# Shaping a nanobody against a Campylobacter monooxygenase

The target is an antibiotic biosynthesis monooxygenase from Campylobacter, or possibly one domain of it: MIVVMNKFNIKNEFVDEFIERWKNRNSYLSSVDGFVEFHLLKASPETNYCVVSSFVKWQNFKSFENWTKSNEFKKAHANAGETAHMHFKNANLEIYEVVI

The starting binder is a nanobody (VHH): QVQLVESGGGLVQAGGSLRLSCAASGRTLSIQYYGWFRQAQGKEREFVATIFRGDGSTYYTNSVKGRFTISRDDATNTVYLQMNSLKPEDTAIYYCAALRALLPGPEMDEDWYNYWGQGTQVTVSS

Predicted complex (target, then binder):
Amino acid sequence: MIVVMNKFNIKNEFVDEFIERWKNRNSYLSSVDGFVEFHLLKASPETNYCVVSSFVKWQNFKSFENWTKSNEFKKAHANAGETAHMHFKNANLEIYEVVI
Amino acid sequence: QVQLVESGGGLVQAGGSLRLSCAASGRTLSIQYYGWFRQAQGKEREFVATIFRGDGSTYYTNSVKGRFTISRDDATNTVYLQMNSLKPEDTAIYYCAALRALLPGPEMDEDWYNYWGQGTQVTVSS
């Protein structure tokens, strides 16, 4: 099992709006082969930004790769660019193996 | 912890072709986009092309559309830029870059790219 975290630096004034957009999205993740669970995580704010991260557990890395190629992924990202102004630059995708 | 090494630059006559390669090594599983940027002498570095690792979708700056093709070989973890119908204004140092995040769409802003190669010189003579 693996965890993929996609960490964004969100401008502090947009954090609540960014989270609300996620609550209203249809991610289609529940229908993707190898999907296990999803959370949206929020860290304590920094001076100019707050880290907001997706947390997705996958059965394996191949399941994650297949998702990035899927129609479900494309549908979930169909409104790309609408949130570009909310970001405080840089994002960071991290991959973890579940060892216990 | 990602290393990018460009090759394939050189001198070519206008109208000619070159193929640039970028070998990626290290912790590349997190990389979601690969891009090419270029910097002509005395100018700011500019976006050329990007490719999404997931579905292989591509995006190009207008001045290279129809002449340049970005591609990627997953087995060798190598990114390519095929440059055809080269013009003197294509003369620049070409940089390979890698972006470690899933973004809402293709990213042209170099500030998002986490890793950079050393660059390879392309010179197009008239």

Residues are numbered straight along each chain, without an antibody numbering scheme. Every structure and binding effect here comes from computation, and none from measurement.

The site combines a helical stretch of the target, from F61 to A84, with strand residues N6, F8 and A91 to I95, and a loop carrying H87, K89 and N90. At the start, the binder's CDR1 lies against target F61 and L93, its CDR2 meets E65, F73 and K74, and its CDR3 spans the strands, helices and loop. Each new design is built on the current lead, the best so far, and compared with it. Edits always refer to the binder.

## The three CDRs against helix and strand

What happens with D to G at position 55, in CDR2? The design is predicted to bind much worse, and the starting sequence remains the current lead. Binder D55 forms a salt bridge with target K74, whereas glycine only brushes T68 and K69. New packing between binder L103 and target F8 does not compensate. The lost charge pair is a likely cause, though glycine may also loosen the loop.

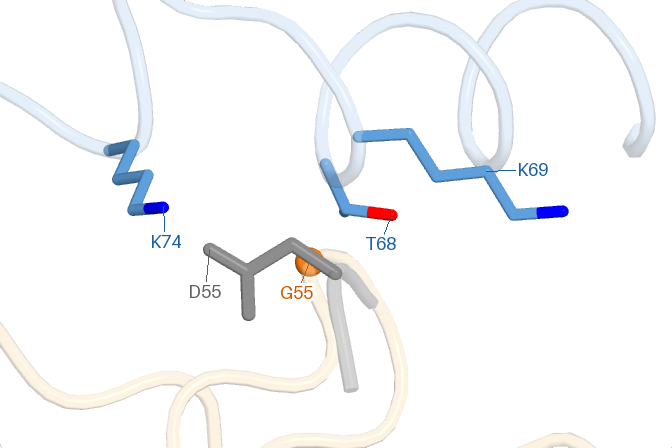
D to G at binder position 55 near target T68, K69 and K74, with the old side chain in gray, the new residue in orange and the target in blue. Here and below, any dashes link polar atoms that lie close in one sampled model; the description keeps to bonds found in a majority of the models.

How does the binder fare with L to F at position 29, L to N at 102 and G to S at 105? Predicted binding is much worse, so these edits are dropped. No reliable pose emerges to show the new contacts. In the current lead, L29 rests on target F61, G105 grazes A80, and L102 nestles among F64, W67, F73 and L93 while its backbone hydrogen-bonds to N6. Polar asparagine seems a poor match for that oily pocket, but any of the edits could contribute.

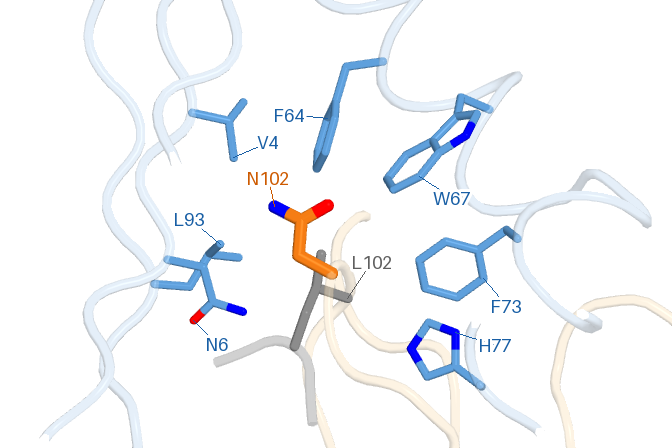
L to N at binder position 102, with target N6, F64, W67, F73 and L93.

What about F to M at position 52 with A to M at 101? This pair is also predicted to bind much worse and is set aside. Before the edits, binder F52 lies against target F73 and A101 against A91; afterwards, the binder cannot be placed with confidence. Methionine removes a flat aromatic face at one position and adds bulk beside a strand at the other, and the two effects cannot be separated.

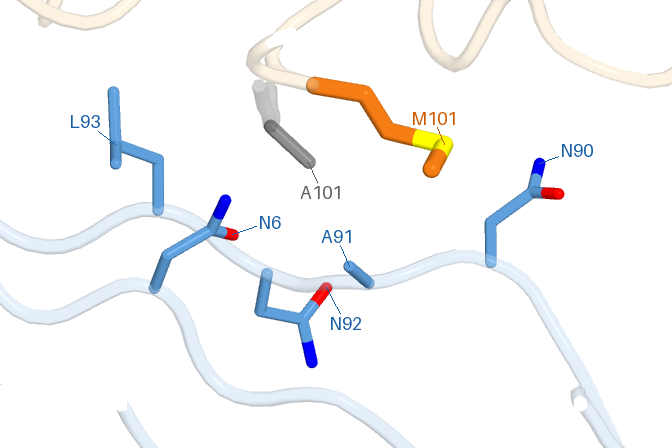
A to M at binder position 101, with target N6 and N90 to L93.

What follows from S to T at position 30 and R to S at 100? The design is predicted to bind better and becomes the current lead. Binder S30 packs against target L93, and threonine, with its extra methyl group, also reaches I95. Serine at 100 gives up arginine's hydrogen bond to target N92 but keeps the backbone-to-backbone bond with L93. Fuller hydrophobic contact may help, as may shedding a long, flexible side chain.

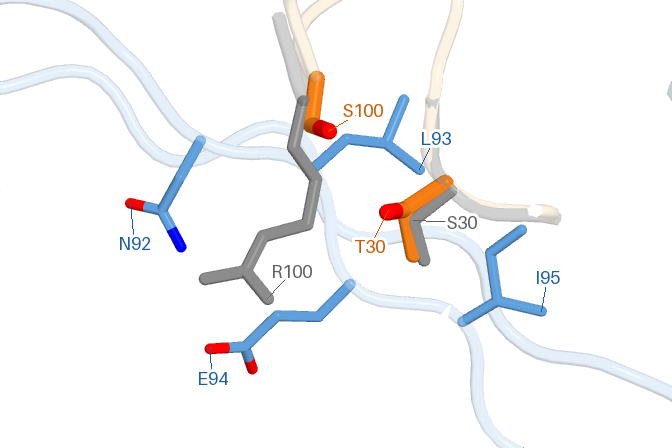
R to S at binder position 100 and S to T at 30, with target N92 to I95.

## CDR3 and the surface around target A80 and A91

Does G to F at position 105 make a difference? Predicted binding is about the same, and the edit is not kept. Neither glycine nor phenylalanine holds a steady contact with the target in this comparison. Binder A101 gains packing on target N92, and W112 on K89, without evident benefit.

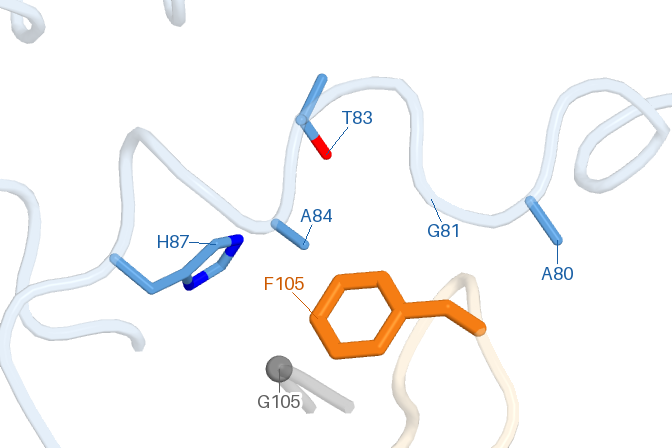
G to F at binder position 105 near target A80, G81 and A84, with the old binder laid onto the new pose.

And if A to G at position 101 accompanies G to F at 105? Again the prediction hardly moves, and the current lead stays. Glycine trades alanine's packing on target A91 for light touches on N6 and A91 to L93. F105 now settles against target A80, G81 and A84, small residues that leave room for a ring. Binder L103 also gains contact with target F8, and W112 with K89. Extra contacts do not automatically mean a better prediction.

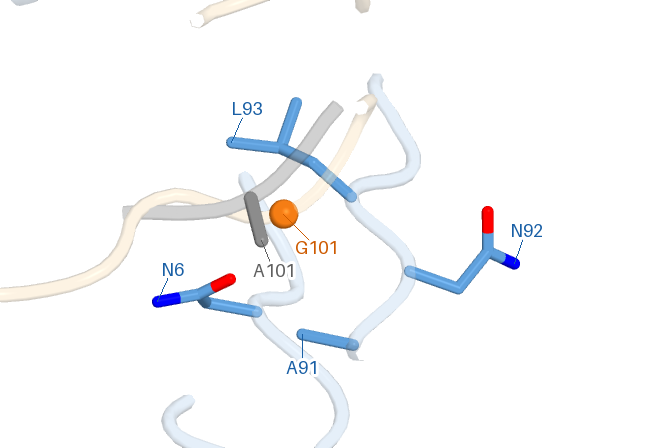
A to G at binder position 101, with target N6, A91, N92 and L93.

How does L to R at position 29 combine with A to G at 101? The design is predicted to bind about as well as the current lead, which it does not replace. Arginine packs on target F61 as leucine does, plausibly through the hydrocarbon part of its side chain. G101 again loosens the contact with target A91, while binder S100 gains a hydrogen bond to N92 and W112 packs on K89.

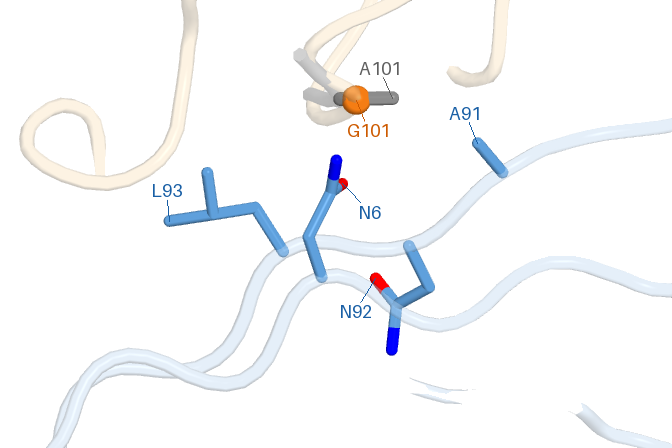
A to G at binder position 101, shown against target N6 and the strand from A91 to L93.

What does L to Q at position 103 do? It leaves a design predicted to bind much worse, and leucine is retained. Binder L103 only grazes target F8 and H77 in the current lead, yet with glutamine there is no dependable pose. Such light contacts do not explain so large a loss. Perhaps a polar amide is costly beside F8, or leucine helps shape CDR3.

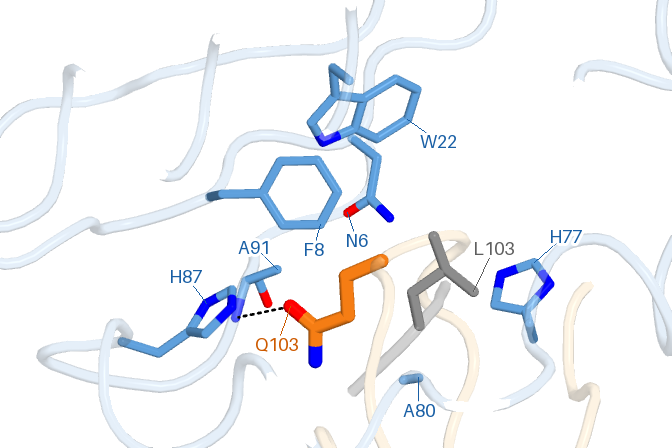
L to Q at binder position 103, with target F8, W22, H77 and A91.

What comes of E to P at position 107? This design is predicted to bind better and takes over as the current lead. Neither residue has a steady contact with the target, so the contacts offer no explanation. Proline restricts the backbone and may hold CDR3 in a useful shape; removing a negative charge could also matter.

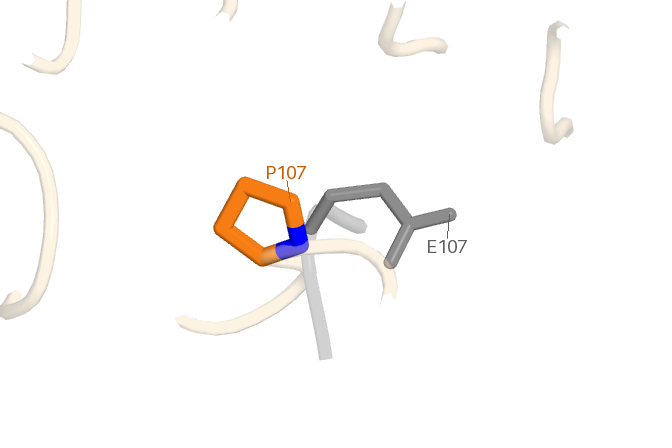
E to P at binder position 107, with no target residue close enough to be drawn.

## CDR2 and CDR3 across the site

How do F to M at position 52, G to T at 54 and G to W at 105 work together? The combination is predicted to bind much worse and is discarded. M52 keeps phenylalanine's contacts with target T68 and F73. Where G54 skims target T68 and K69, threonine hydrogen-bonds to the first and packs on the second. W105 covers target A80, A84 and H87, where glycine only grazes A80. These richer contacts do not account for the loss. Both designs containing M52 fare poorly, but it never appears alone.

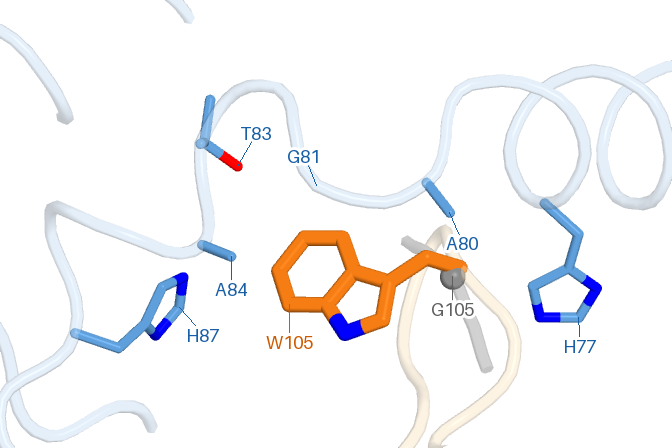
G to W at binder position 105, with target A80, A84 and H87.

What about S to T at position 100 with G to K at 105? Predicted binding is essentially unchanged, so neither edit carries forward. T100 keeps the backbone bond with target L93 and adds a hydrogen bond to N92. K105 grazes A80, as glycine does, and comes near E82 without forming a salt bridge. Elsewhere, binder A101 gains packing on target N92 and F52 loses it on T68.

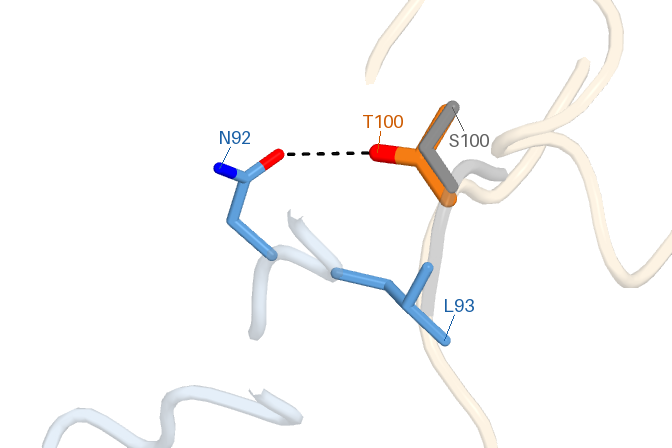
S to T at binder position 100, with target N92 and L93.

What is the effect of L to I at position 99, L to R at 102 and D to N at 111? The binder is predicted to bind much worse, and the current lead stands. No trustworthy pose is found. Beforehand, binder L99 and D111 touch target A91 and N90 only lightly, while L102 occupies the aromatic pocket. Burying arginine's charge there is the natural suspect, echoing the design with N102, although neither edit is tested alone.

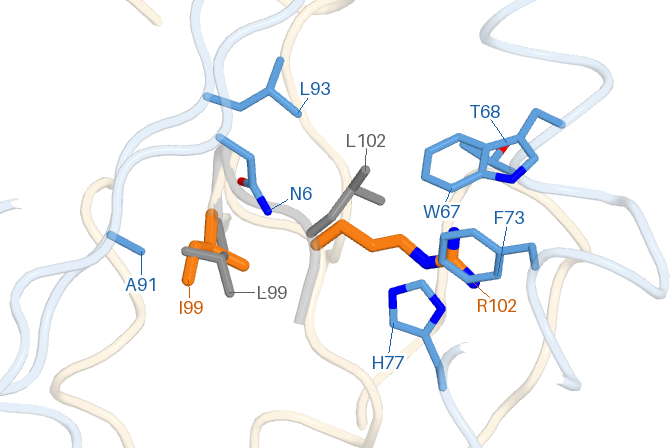
L to R at binder position 102 and L to I at 99, laid onto the earlier design's pose near target W67, F73, A91 and L93.

How does the binder respond to A to G at position 101, P to G at 104 and G to F at 105? It is predicted to bind better, and all three edits enter the current lead. G101 exchanges packing on target A91 for light touches. G104 skims target F73, H77 and A80, where proline skims H77, A80 and T83. F105 goes from glycine's glancing contact to packing on A80, G81 and A84. Binder D109 gains packing on target K89, and L102 loses it on L93.

G101 with F105 made no difference earlier, but this design also has G104 and the inherited P107. The glycines may let the loop seat the ring more comfortably, though no single edit can claim the gain.

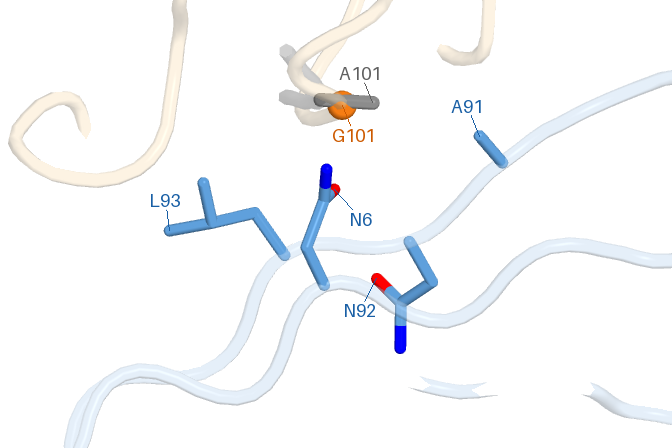
A to G at binder position 101, beside target N6, A91, N92 and L93.

## The aromatic pocket and its neighbours

Does L to V at position 102 change the picture? The design is predicted to bind about equally well, and leucine stays. Valine keeps the backbone hydrogen bond to target N6 and the packing on F73, but loses F64 and W67. Binder Q32 picks up contact with F64, S100 gains a backbone bond with N92, and D55 loses packing on K74. Hydrophobic character may matter more here than filling the whole pocket.

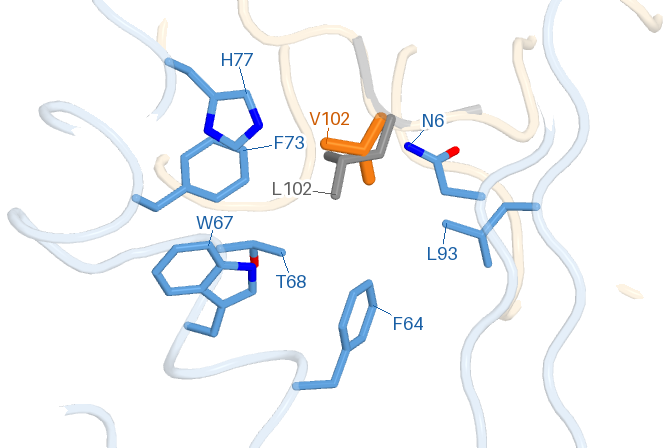
L to V at binder position 102, with target N6, F64, W67 and F73.

What happens with G to R at position 54 and S to I at 100? Much worse binding is predicted, and the pair is dropped. R54 replaces glycine's light touches with a salt bridge to target E65 and packing on T68. I100 keeps the backbone bond with L93 and packs on N92, while binder G101 and D111 gain backbone bonds with A91 and N90. However, CDR1 loses its contacts: L29 with target F61, and T30 with L93 and I95. The added bulk may shift the binder away from that hydrophobic patch.

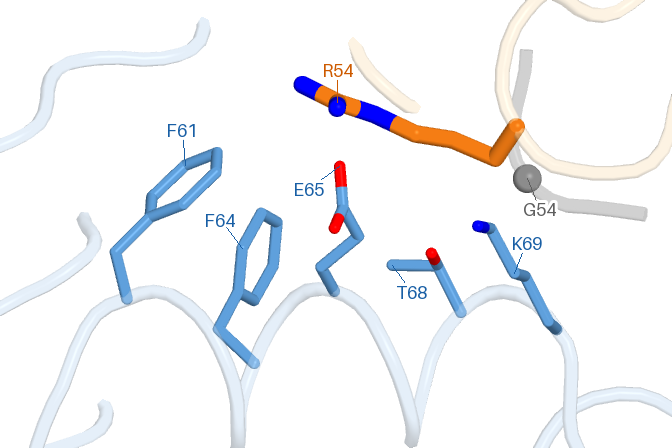
G to R at binder position 54, with target E65, T68 and K69.

What of L to I at position 29 with L to V at 103? The two leave predicted binding about level and are not adopted. I29 keeps leucine's contact with target F61 and adds I95. V103 gives up leucine's packing on F8, only brushing it along with H77, A80 and A91. Set beside the glutamine result, this suggests that being nonpolar matters more at 103 than close packing on F8.

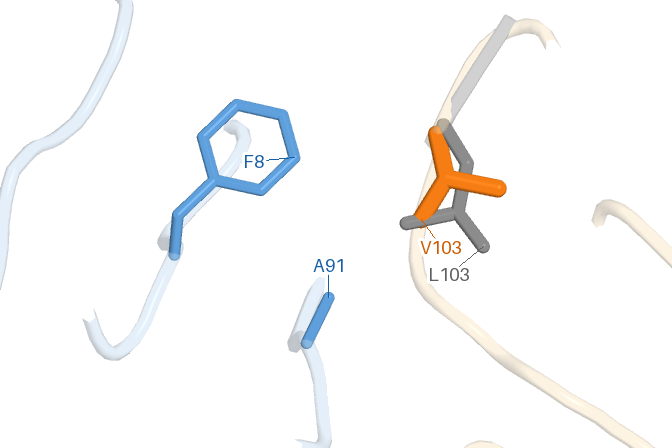
L to V at binder position 103, with target F8 and A91.

## The whole interface

The best design overall carries T30, S100, G101, G104, F105 and P107, and is predicted to bind much better than the start, with a confidently modelled interface: QVQLVESGGGLVQAGGSLRLSCAASGRTLTIQYYGWFRQAQGKEREFVATIFRGDGSTYYTNSVKGRFTISRDDATNTVYLQMNSLKPEDTAIYYCAALSGLLGFPPMDEDWYNYWGQGTQVTVSS

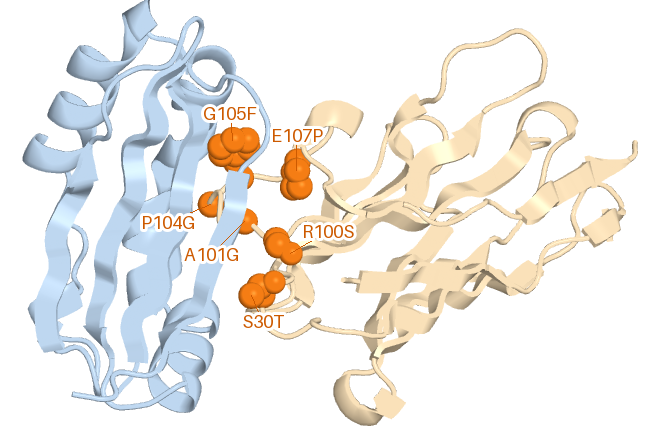
The final complex, with the target in pale blue, the binder in pale orange and side chains that differ from the start as orange spheres.

## What this target wants from a binder

The predictions favor a hydrophobic centre in CDR3. Binder position 102 takes leucine or valine in the pocket of target F64, W67 and F73, with its backbone bonded to N6. Position 103, near target F8, also suits a nonpolar residue. Avoid glutamine at 103, and treat polar or charged residues at 102 as suspect.

In CDR2, they favor aspartate at 55 to pair with target K74. Keeping F52 against target T68 and F73, and glycine at 54, is prudent: every design replacing either fares much worse, though always with other edits. In CDR1, the favored arrangement puts T30 on target L93 and I95 and a side chain with a hydrocarbon stretch at 29 on F61.

Along the target's strand, serine or threonine at binder position 100 preserves the backbone bond with L93. At the target's loop, binder D109 pairs with K89 and W112 lies across H87, K89 and N90, although neither is tested by an edit. The predictions also favor P107, away from the target, and F105 over target A80, G81 and A84 when G101 and G104 accompany it. Avoid adding bulk merely to gain contacts, especially if CDR1 loses its own.